# Shaping a minibinder against a META domain protein

The starting design was a 63-residue minibinder with no reliably predicted way of sitting on its target, a META domain-containing protein from Simiduia. All structures and effects described here were computed, by scoring predicted interfaces, and none was measured.

Target sequence: MNQFAKLNVAIVATTTLYACSNTGGFSDMAMNVASSYIGQYQVTEIEGEAIVADSKPELSLNDDGTLTGNTGCNNFSGKYEWVGTALSIGEMATTRKMCAPALIGQEQKILGALASVKNAKLEGLDIVLIDEHNNPLIRAAKSNE

Starting binder sequence: PRYYFYYDGYNYYIYVRKDGRLYYRKYRRVGEIPQELDVSTFEPADEDGEEIVRKKAVYYESP

This is the structural model for those sequences.
Amino acid sequence: MNQFAKLNVAIVATTTLYACSNTGGFSDMAMNVASSYIGQYQVTEIEGEAIVADSKPELSLNDDGTLTGNTGCNNFSGKYEWVGTALSIGEMATTRKMCAPALIGQEQKILGALASVKNAKLEGLDIVLIDEHNNPLIRAAKSNE
Amino acid sequence: PRYYFYYDGYNYYIYVRKDGRLYYRKYRRVGEIPQELDVSTFEPADEDGEEIVRKKAVYYESP
Repeated sequence: MNQFAKLNVAIVATTTLYACSNTGGFSDMAMNVASSYIGQYQVTEIEGEAIVADSKPELSLNDDGTLTGNTGCNNFSGKYEWVGTALSIGEMATTRKMCAPALIGQEQKILGALASVKNAKLEGLDIVLIDEHNNPLIRAAKSNE
Repeated sequence: PRYYFYYDGYNYYIYVRKDGRLYYRKYRRVGEIPQELDVSTFEPADEDGEEIVRKKAVYYESP
């Protein structure tokens, strides 16, 4: 009999419990980050260009994993998911309303930008969707309503 | 008129077919696109433009 047998049991139990607890804490942090992005946003810039005046394009990151919105012309809907720290956005289904030429141009820019999104960041109340080179694609302000 | 829209990631192209011929105008920024198009400012498109209209551009028809 010696202290090593008791020490070994205590060390093994402590190490195993701490490892499991740390793994759980990491998963909770990842979910908290993803939930910070859930909400409704009013688009203000697309690839450095201001939106068409009074067009009011918007997007929502919904808690059901859908990305929905309006281009200022048509509604769009698709899926999004977090893959690690990266943001994956699927293809958008759109309605097909006829709009003024500038609004159609804006719509094509928004949908093209969404297809290039690889990540996002929060800057104050703004969401910024970015490509694989960290270039800003879409900036949108969180809706207060 | 039949309008076709194409954005290549840099320029906005608007095509119109008038009397069987294809015409177009290029815009760099969406803010330069007028609320109503003036087709008299469009220039004749070439075969590259015909290919874009066949394969890539989005068709719109006025009511």

Each design made substitutions in the running best, the most favorably scored binder up to that point, which at first was the starting design.

## The binder's strands and the loop at positions 29 and 30

The first design changed phenylalanine 5 to glutamate, arginine 29 to aspartate and glutamate 61 to aspartate, in the first strand, a loop and the fourth strand. Without a settled pose, the old residues had no assignable contacts. The design was inferior by the score, and its placement remained too uncertain to suggest why.

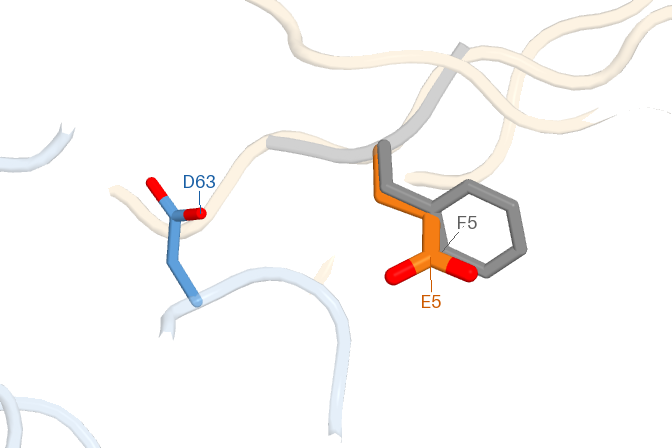
Phenylalanine 5 to glutamate near target Asp63, with the old binder overlaid on the new pose (old side chain gray, new orange, target residues blue). Here and below, any dashes link polar atoms that lie close in one sampled model; the discussion ignores those that don't recur across predictions.

Again from the unplaced start, the next design changed phenylalanine 5 to leucine and tyrosine 6 to serine in the first strand, and valine 30 to arginine in the loop. The predicted effect was negative, with no dependable pose to explain it.

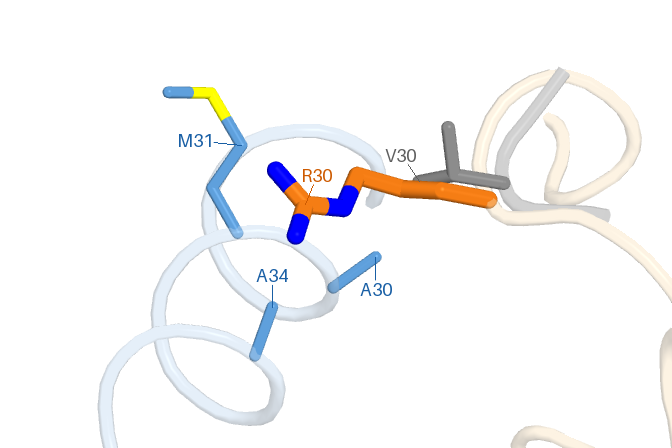
Valine 30 to arginine near target Ala30, Met31 and Ala34, with the old binder overlaid on the new pose.

Tyrosine 12 to phenylalanine altered a second-strand residue whose contacts were likewise unknown. This was predicted to boost binding greatly, and it became the running best. The binder now took a definite pose, with its Phe12 against Gly105 and Lys109 of a target helix. Glycine leaves a flat patch on a helix and lysine has a long hydrocarbon stem, so this surface probably suited a nonpolar group better than a hydroxyl, which is costly to bury.

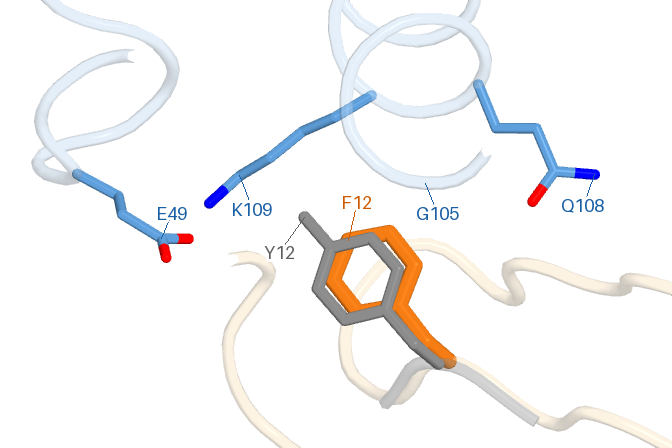
Tyrosine 12 to phenylalanine, with target Glu49, Gly105, Gln108 and Lys109.

Arginine 29 to lysine replaced a loop residue that rested on target Glu49. The design proved superior by the score and was carried forward. Lysine met the same glutamate with the same positive charge, so the contacts did not account for the gain.

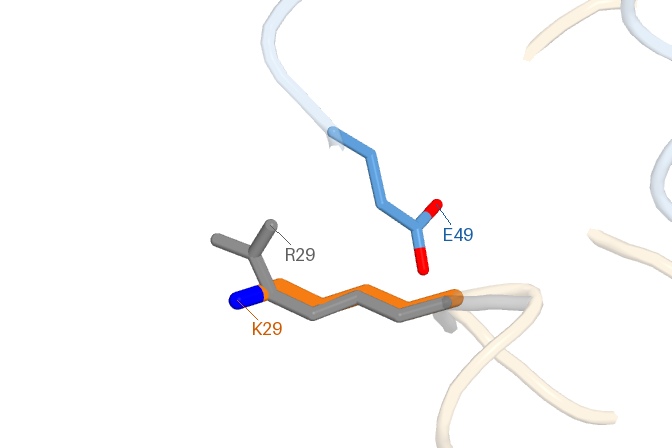
Arginine 29 to lysine beside target Glu49.

## The binder's helix and fourth strand

Aspartate 48 to glutamate lengthened a helix residue that had no consistent contact with the target. The predicted effect was essentially neutral, and aspartate stayed. Glutamate found no steady partner either, as might be expected of a conservative substitution away from the interface.

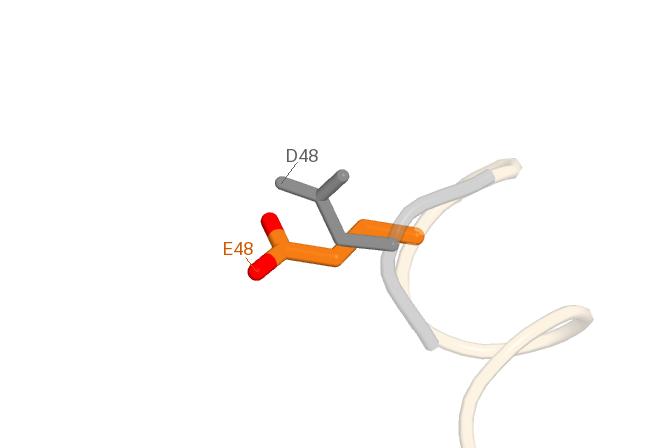
Aspartate 48 to glutamate, with no target residue near enough to draw.

In the fourth strand, valine 58 to tyrosine enlarged a side chain lying against target Arg96. It was predicted to diminish binding and was dropped. The ring still lay on that arginine, so it may have added bulk without finding anything further to hold.

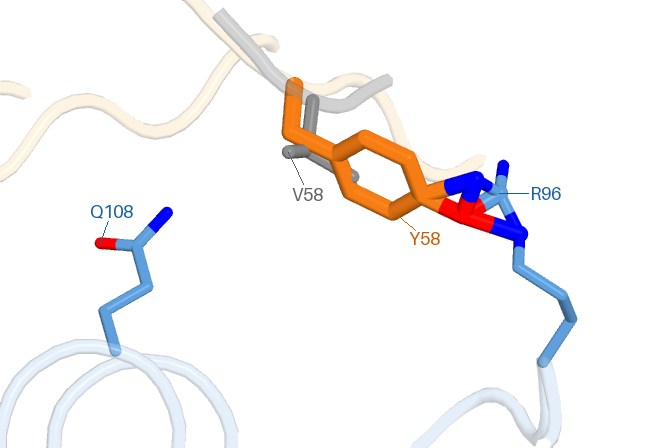
Valine 58 to tyrosine, with target Arg96 and Gln108.

## Along the target helix and its neighboring loops

Tyrosine 7 to valine removed a first-strand ring that leaned on target Gln108 and Lys109. By the score, this design was far inferior to the running best. It could no longer be placed reliably, perhaps because valine was too short to cover those long side chains.

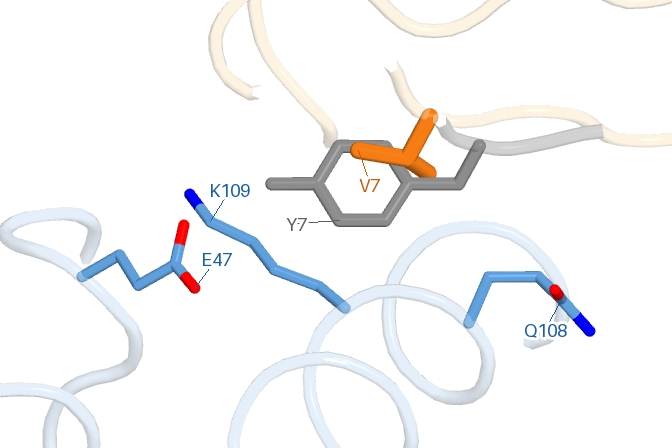
Tyrosine 7 to valine, with target Glu47, Gln108 and Lys109.

The next design combined phenylalanine 5 to tryptophan, tyrosine 6 to asparagine and valine 58 to serine. Binder Phe5 had covered target Pro101 and Ile104 and made a backbone hydrogen bond to Gln108. The tyrosine had only grazed that glutamine, and the valine had met target Arg96. The predicted effect was strongly negative. The pose became uncertain, and no single substitution could be blamed.

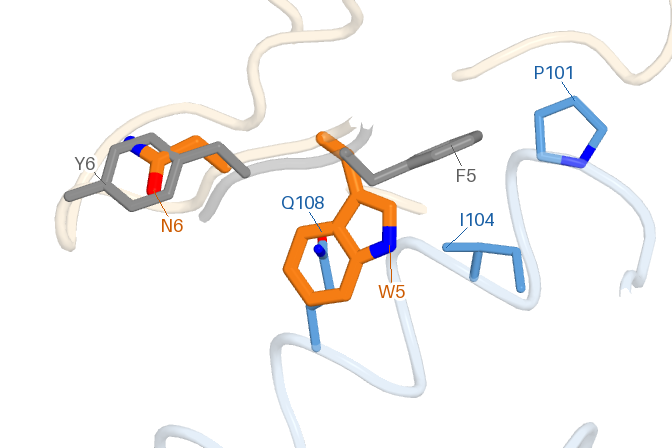
Phenylalanine 5 to tryptophan and tyrosine 6 to asparagine, overlaid on the earlier pose near target Pro101, Ile104 and Gln108.

Tyrosine 7 to phenylalanine removed only the hydroxyl from the ring lying on target Gln108 and Lys109. Predicted binding diminished sharply, and the defined pose disappeared. Since neither valine nor phenylalanine could stand in, the hydroxyl probably mattered, although the running best showed no hydrogen bond for it. The same chemical change had helped at binder position 12, a reminder that a substitution's effect depends on its surroundings.

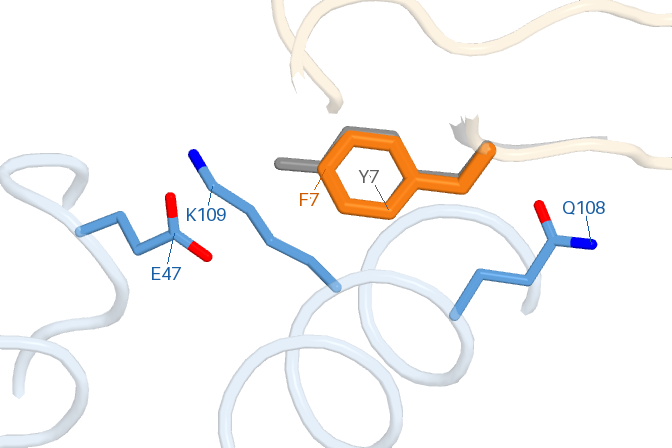
Tyrosine 7 to phenylalanine, overlaid on the earlier pose near target Glu47, Gln108 and Lys109.

Three loop substitutions came together: valine 30 to asparagine, proline 34 to glycine and leucine 37 to tryptophan. The valine had touched target Glu49, Ala102 and Gln106, with a backbone hydrogen bond to the glutamate. The proline had brushed target Pro101 and Ala102, and the leucine had rested on Pro101. The result was far inferior by the score, with no trustworthy pose. Lost nonpolar packing or a floppier loop could have been responsible, but the effects were inseparable.

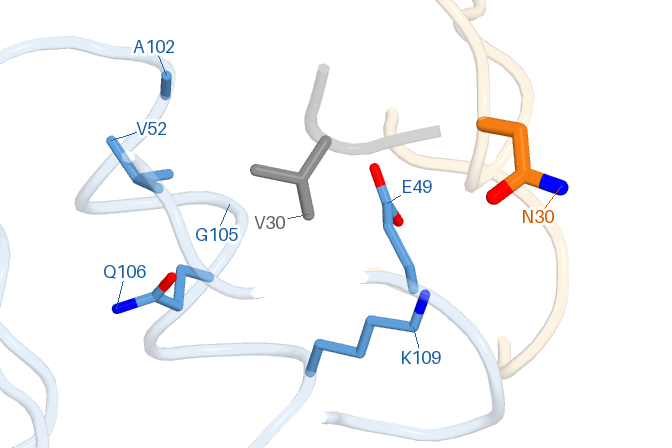
Valine 30 to asparagine, overlaid on the earlier pose near target Glu49, Ala102 and Gln106.

Phenylalanine 5 to valine, made alone, shrank the residue covering target Pro101 and Ile104. It was predicted to diminish binding greatly. Valine touched target Ile104 and Gln108 and kept the backbone hydrogen bond, but missed Pro101. Elsewhere, binder Tyr3 reached target Pro101 and hydrogen-bonded to the Cys99 backbone, while binder Tyr7 gained a backbone hydrogen bond to target Gln108. These additions apparently could not replace a broad ring against the helix.

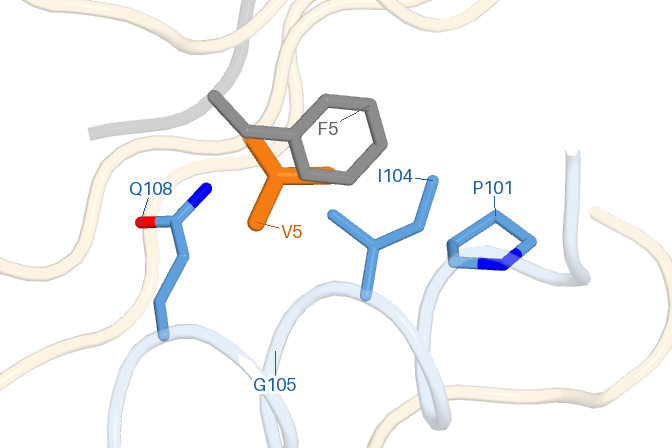
Phenylalanine 5 to valine, with target Pro101, Ile104, Gly105 and Gln108.

Another design changed phenylalanine 5 to tyrosine, glycine 9 to phenylalanine and tyrosine 60 to tryptophan. Binder Phe5 had sat on the helix as before, and the loop glycine had skimmed target Glu47. Fourth-strand Tyr60 had nestled among target Arg96, Lys97, Met98 and Ile104, hydrogen-bonding to Glu107. A large negative effect was predicted, again leaving the running best unchanged. No clear pose emerged; all three residues had grown, so crowding was plausible but could not be traced to any one.

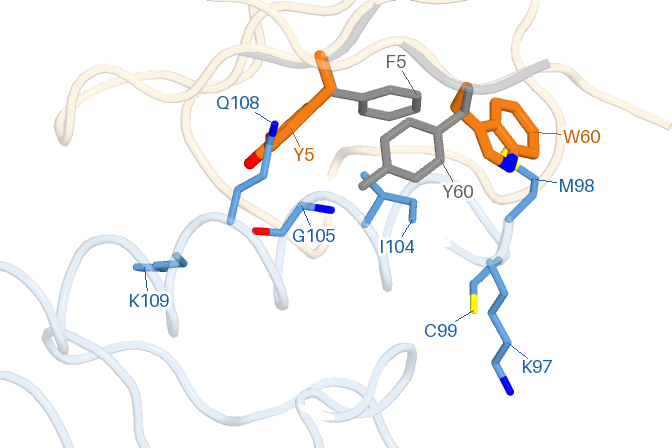
Tyrosine 60 to tryptophan and phenylalanine 5 to tyrosine, overlaid on the earlier pose near target Lys97, Met98, Ile104 and Gln108.

## The binder's long loop and the strands beside it

Lysine 29 to arginine, glutamine 35 to methionine and leucine 37 to tryptophan came next. The lysine had lain on target Glu49, the glutamine had lightly touched target Ala100 and Pro101, and the leucine had met that proline. Superior by the score, this design became the running best.

Binder Met35 settled against target Ala100, Ala102 and Leu103, while binder Trp37 covered target Met98 and Pro101 and hydrogen-bonded to the Cys99 backbone. The restored arginine only grazed its glutamate. Binder Pro34 gained a backbone-to-backbone hydrogen bond with target Ala102, which binder Val30 stopped touching, and binder Tyr3 and Tyr60 added packing on target Met98 and Glu107, respectively. Fuller coverage of a nonpolar patch likely helped, though no substitution was isolated.

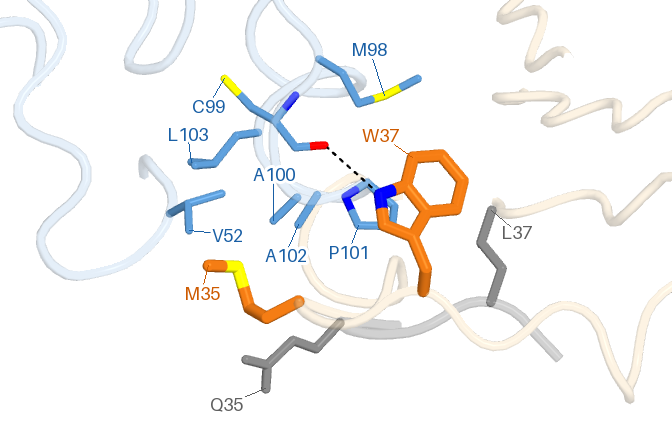
Glutamine 35 to methionine and leucine 37 to tryptophan, with target Val52 and Met98 through Leu103.

The following design changed phenylalanine 12 to isoleucine, lysine 26 to arginine and arginine 29 to lysine. The ring had covered target Gly105 and Lys109, third-strand Lys26 had lacked a steady partner, and binder Arg29 had just reached target Glu49. The predicted effect was positive, and all three were carried forward.

Binder Lys29 lay against target Glu49 again, whereas the isoleucine scarcely met target Gly105 and the new arginine found no lasting contact. Binder Phe5 and Val30 took up target Gly105 and Lys109, respectively, and binder Tyr7 hydrogen-bonded to target Glu47, suggesting a role for its hydroxyl. Binder Met35 lost its packing on target Ala102, as did binder Tyr60 on target Glu107. Lysine at position 29 had helped alone earlier and may have contributed here.

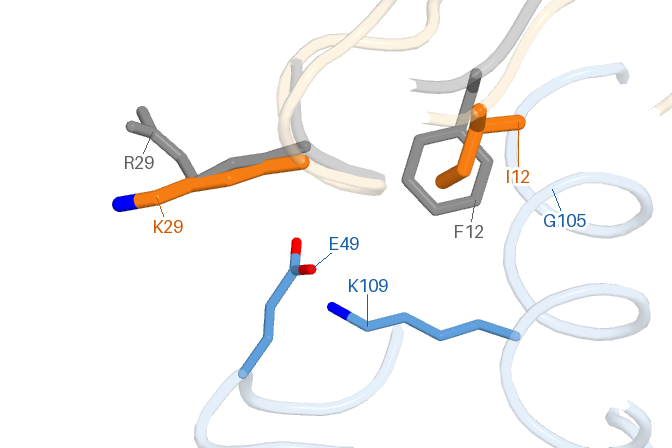
Phenylalanine 12 to isoleucine and arginine 29 to lysine, with target Glu49, Gly105 and Lys109.

Isoleucine 14 to valine, in the second strand, was combined with isoleucine 33 to leucine and valine 58 to leucine. On the target, the first had brushed Pro101, the second had pressed on Pro101 and Ala102, and the third on Arg96 and Gln108. The design was inferior by the score and was set aside. Binder Val14 lost steady contact and Leu58 touched its partners only faintly, while Leu33 kept both. Small changes in shape perhaps loosened the fit, despite added packing by binder Ile12, Val30 and Pro34.

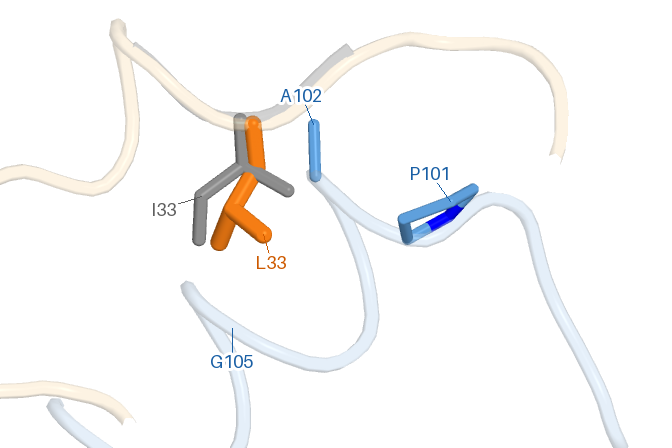
Isoleucine 33 to leucine, with target Pro101, Ala102 and Gly105.

Then came tyrosine 10 to lysine, isoleucine 12 to phenylalanine and methionine 35 to glutamine. The loop tyrosine had no regular partner, the isoleucine had skimmed target Gly105, and the methionine had rested on target Ala100 and Leu103. Predicted to diminish binding, the set was not kept. The lysine stayed unengaged and the ring regained target Gly105 and Lys109, but the glutamine made only glancing contacts. Binder Phe5 left target Gly105, binder Val58 left target Gln108, and binder Tyr7 lost its hydrogen bond. Either these shifts or a polar amide on the nonpolar patch could have explained the decline.

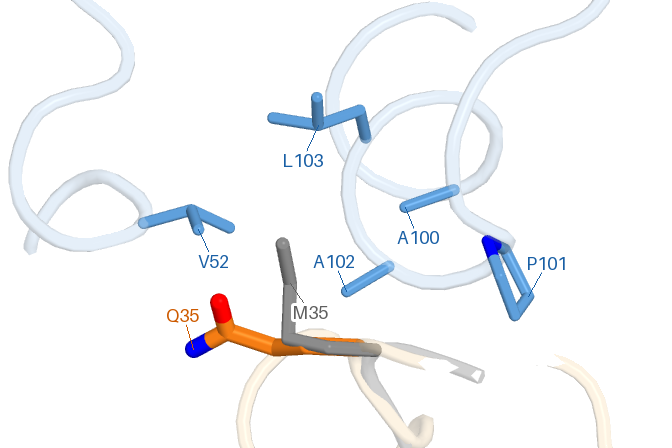
Methionine 35 to glutamine, with target Val52 and Ala100 through Leu103.

Glycine 31 to tyrosine added a ring to a loop residue that made a backbone hydrogen bond to target Glu49. Its predicted effect was negative, so glycine remained. That bond survived, and binder Ile12, Met35 and Tyr60 gained packing, but binder Val58 left target Gln108 and binder Tyr59 lost a backbone hydrogen bond to target Arg96. Replacing a flexible glycine may have shifted the binder at the fourth strand's expense.

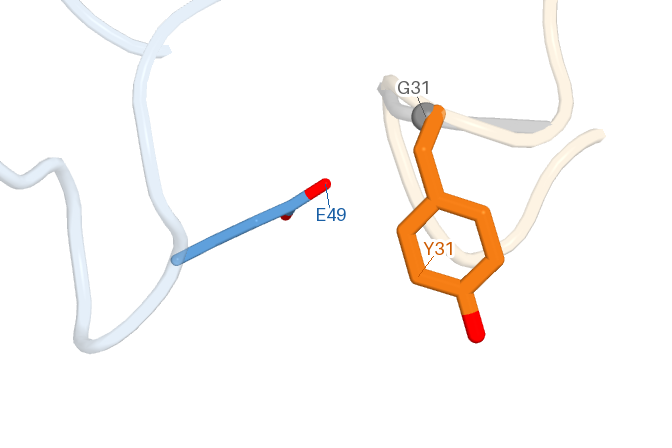
Glycine 31 to tyrosine beside target Glu49.

## The interface as a whole

The overall best design differed from the start by tyrosine 12 to isoleucine, lysine 26 to arginine, arginine 29 to lysine, glutamine 35 to methionine and leucine 37 to tryptophan. It was far superior to the start by the score, with a confidently predicted interface.

Final binder sequence: PRYYFYYDGYNIYIYVRKDGRLYYRRYRKVGEIPMEWDVSTFEPADEDGEEIVRKKAVYYESP

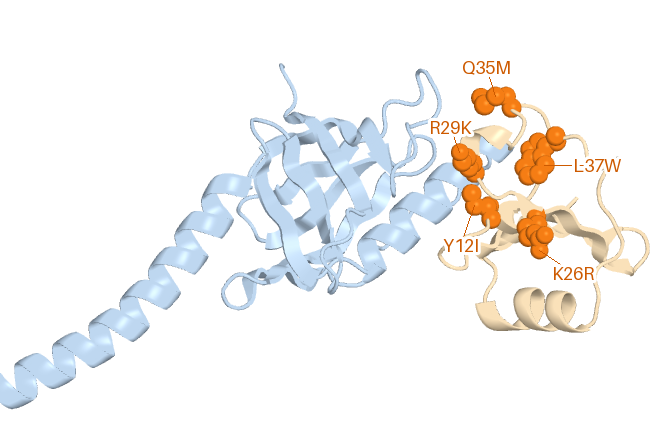
The final complex, with the target pale blue, the binder pale orange and side chains that differ from the start as orange spheres.

The predictions favored particular aromatic residues along the target helix: binder Phe5 over target Ile104, Gly105 and Gln108, binder Tyr7 hydrogen-bonded to nearby target Glu47, and binder Tyr60 on target Met98 and Ile104, hydrogen-bonded to Glu107 and Gln108. Binder position 12 did better with a nonpolar side chain, and compact Val58 suited target Arg96.

In the binder's long loop, they favored hydrophobic Ile33, Met35 and Trp37 across the target stretch from Met98 to Leu103, with binder Pro34 supplying a backbone hydrogen bond, although these positions were only varied in combination. Around target Glu49, they favored binder Lys29, Val30 and Gly31. The choices to avoid, on the evidence of single substitutions in the binder, were shrinking Phe5, removing the hydroxyl of Tyr7, and having tyrosine at position 12, 31 or 58.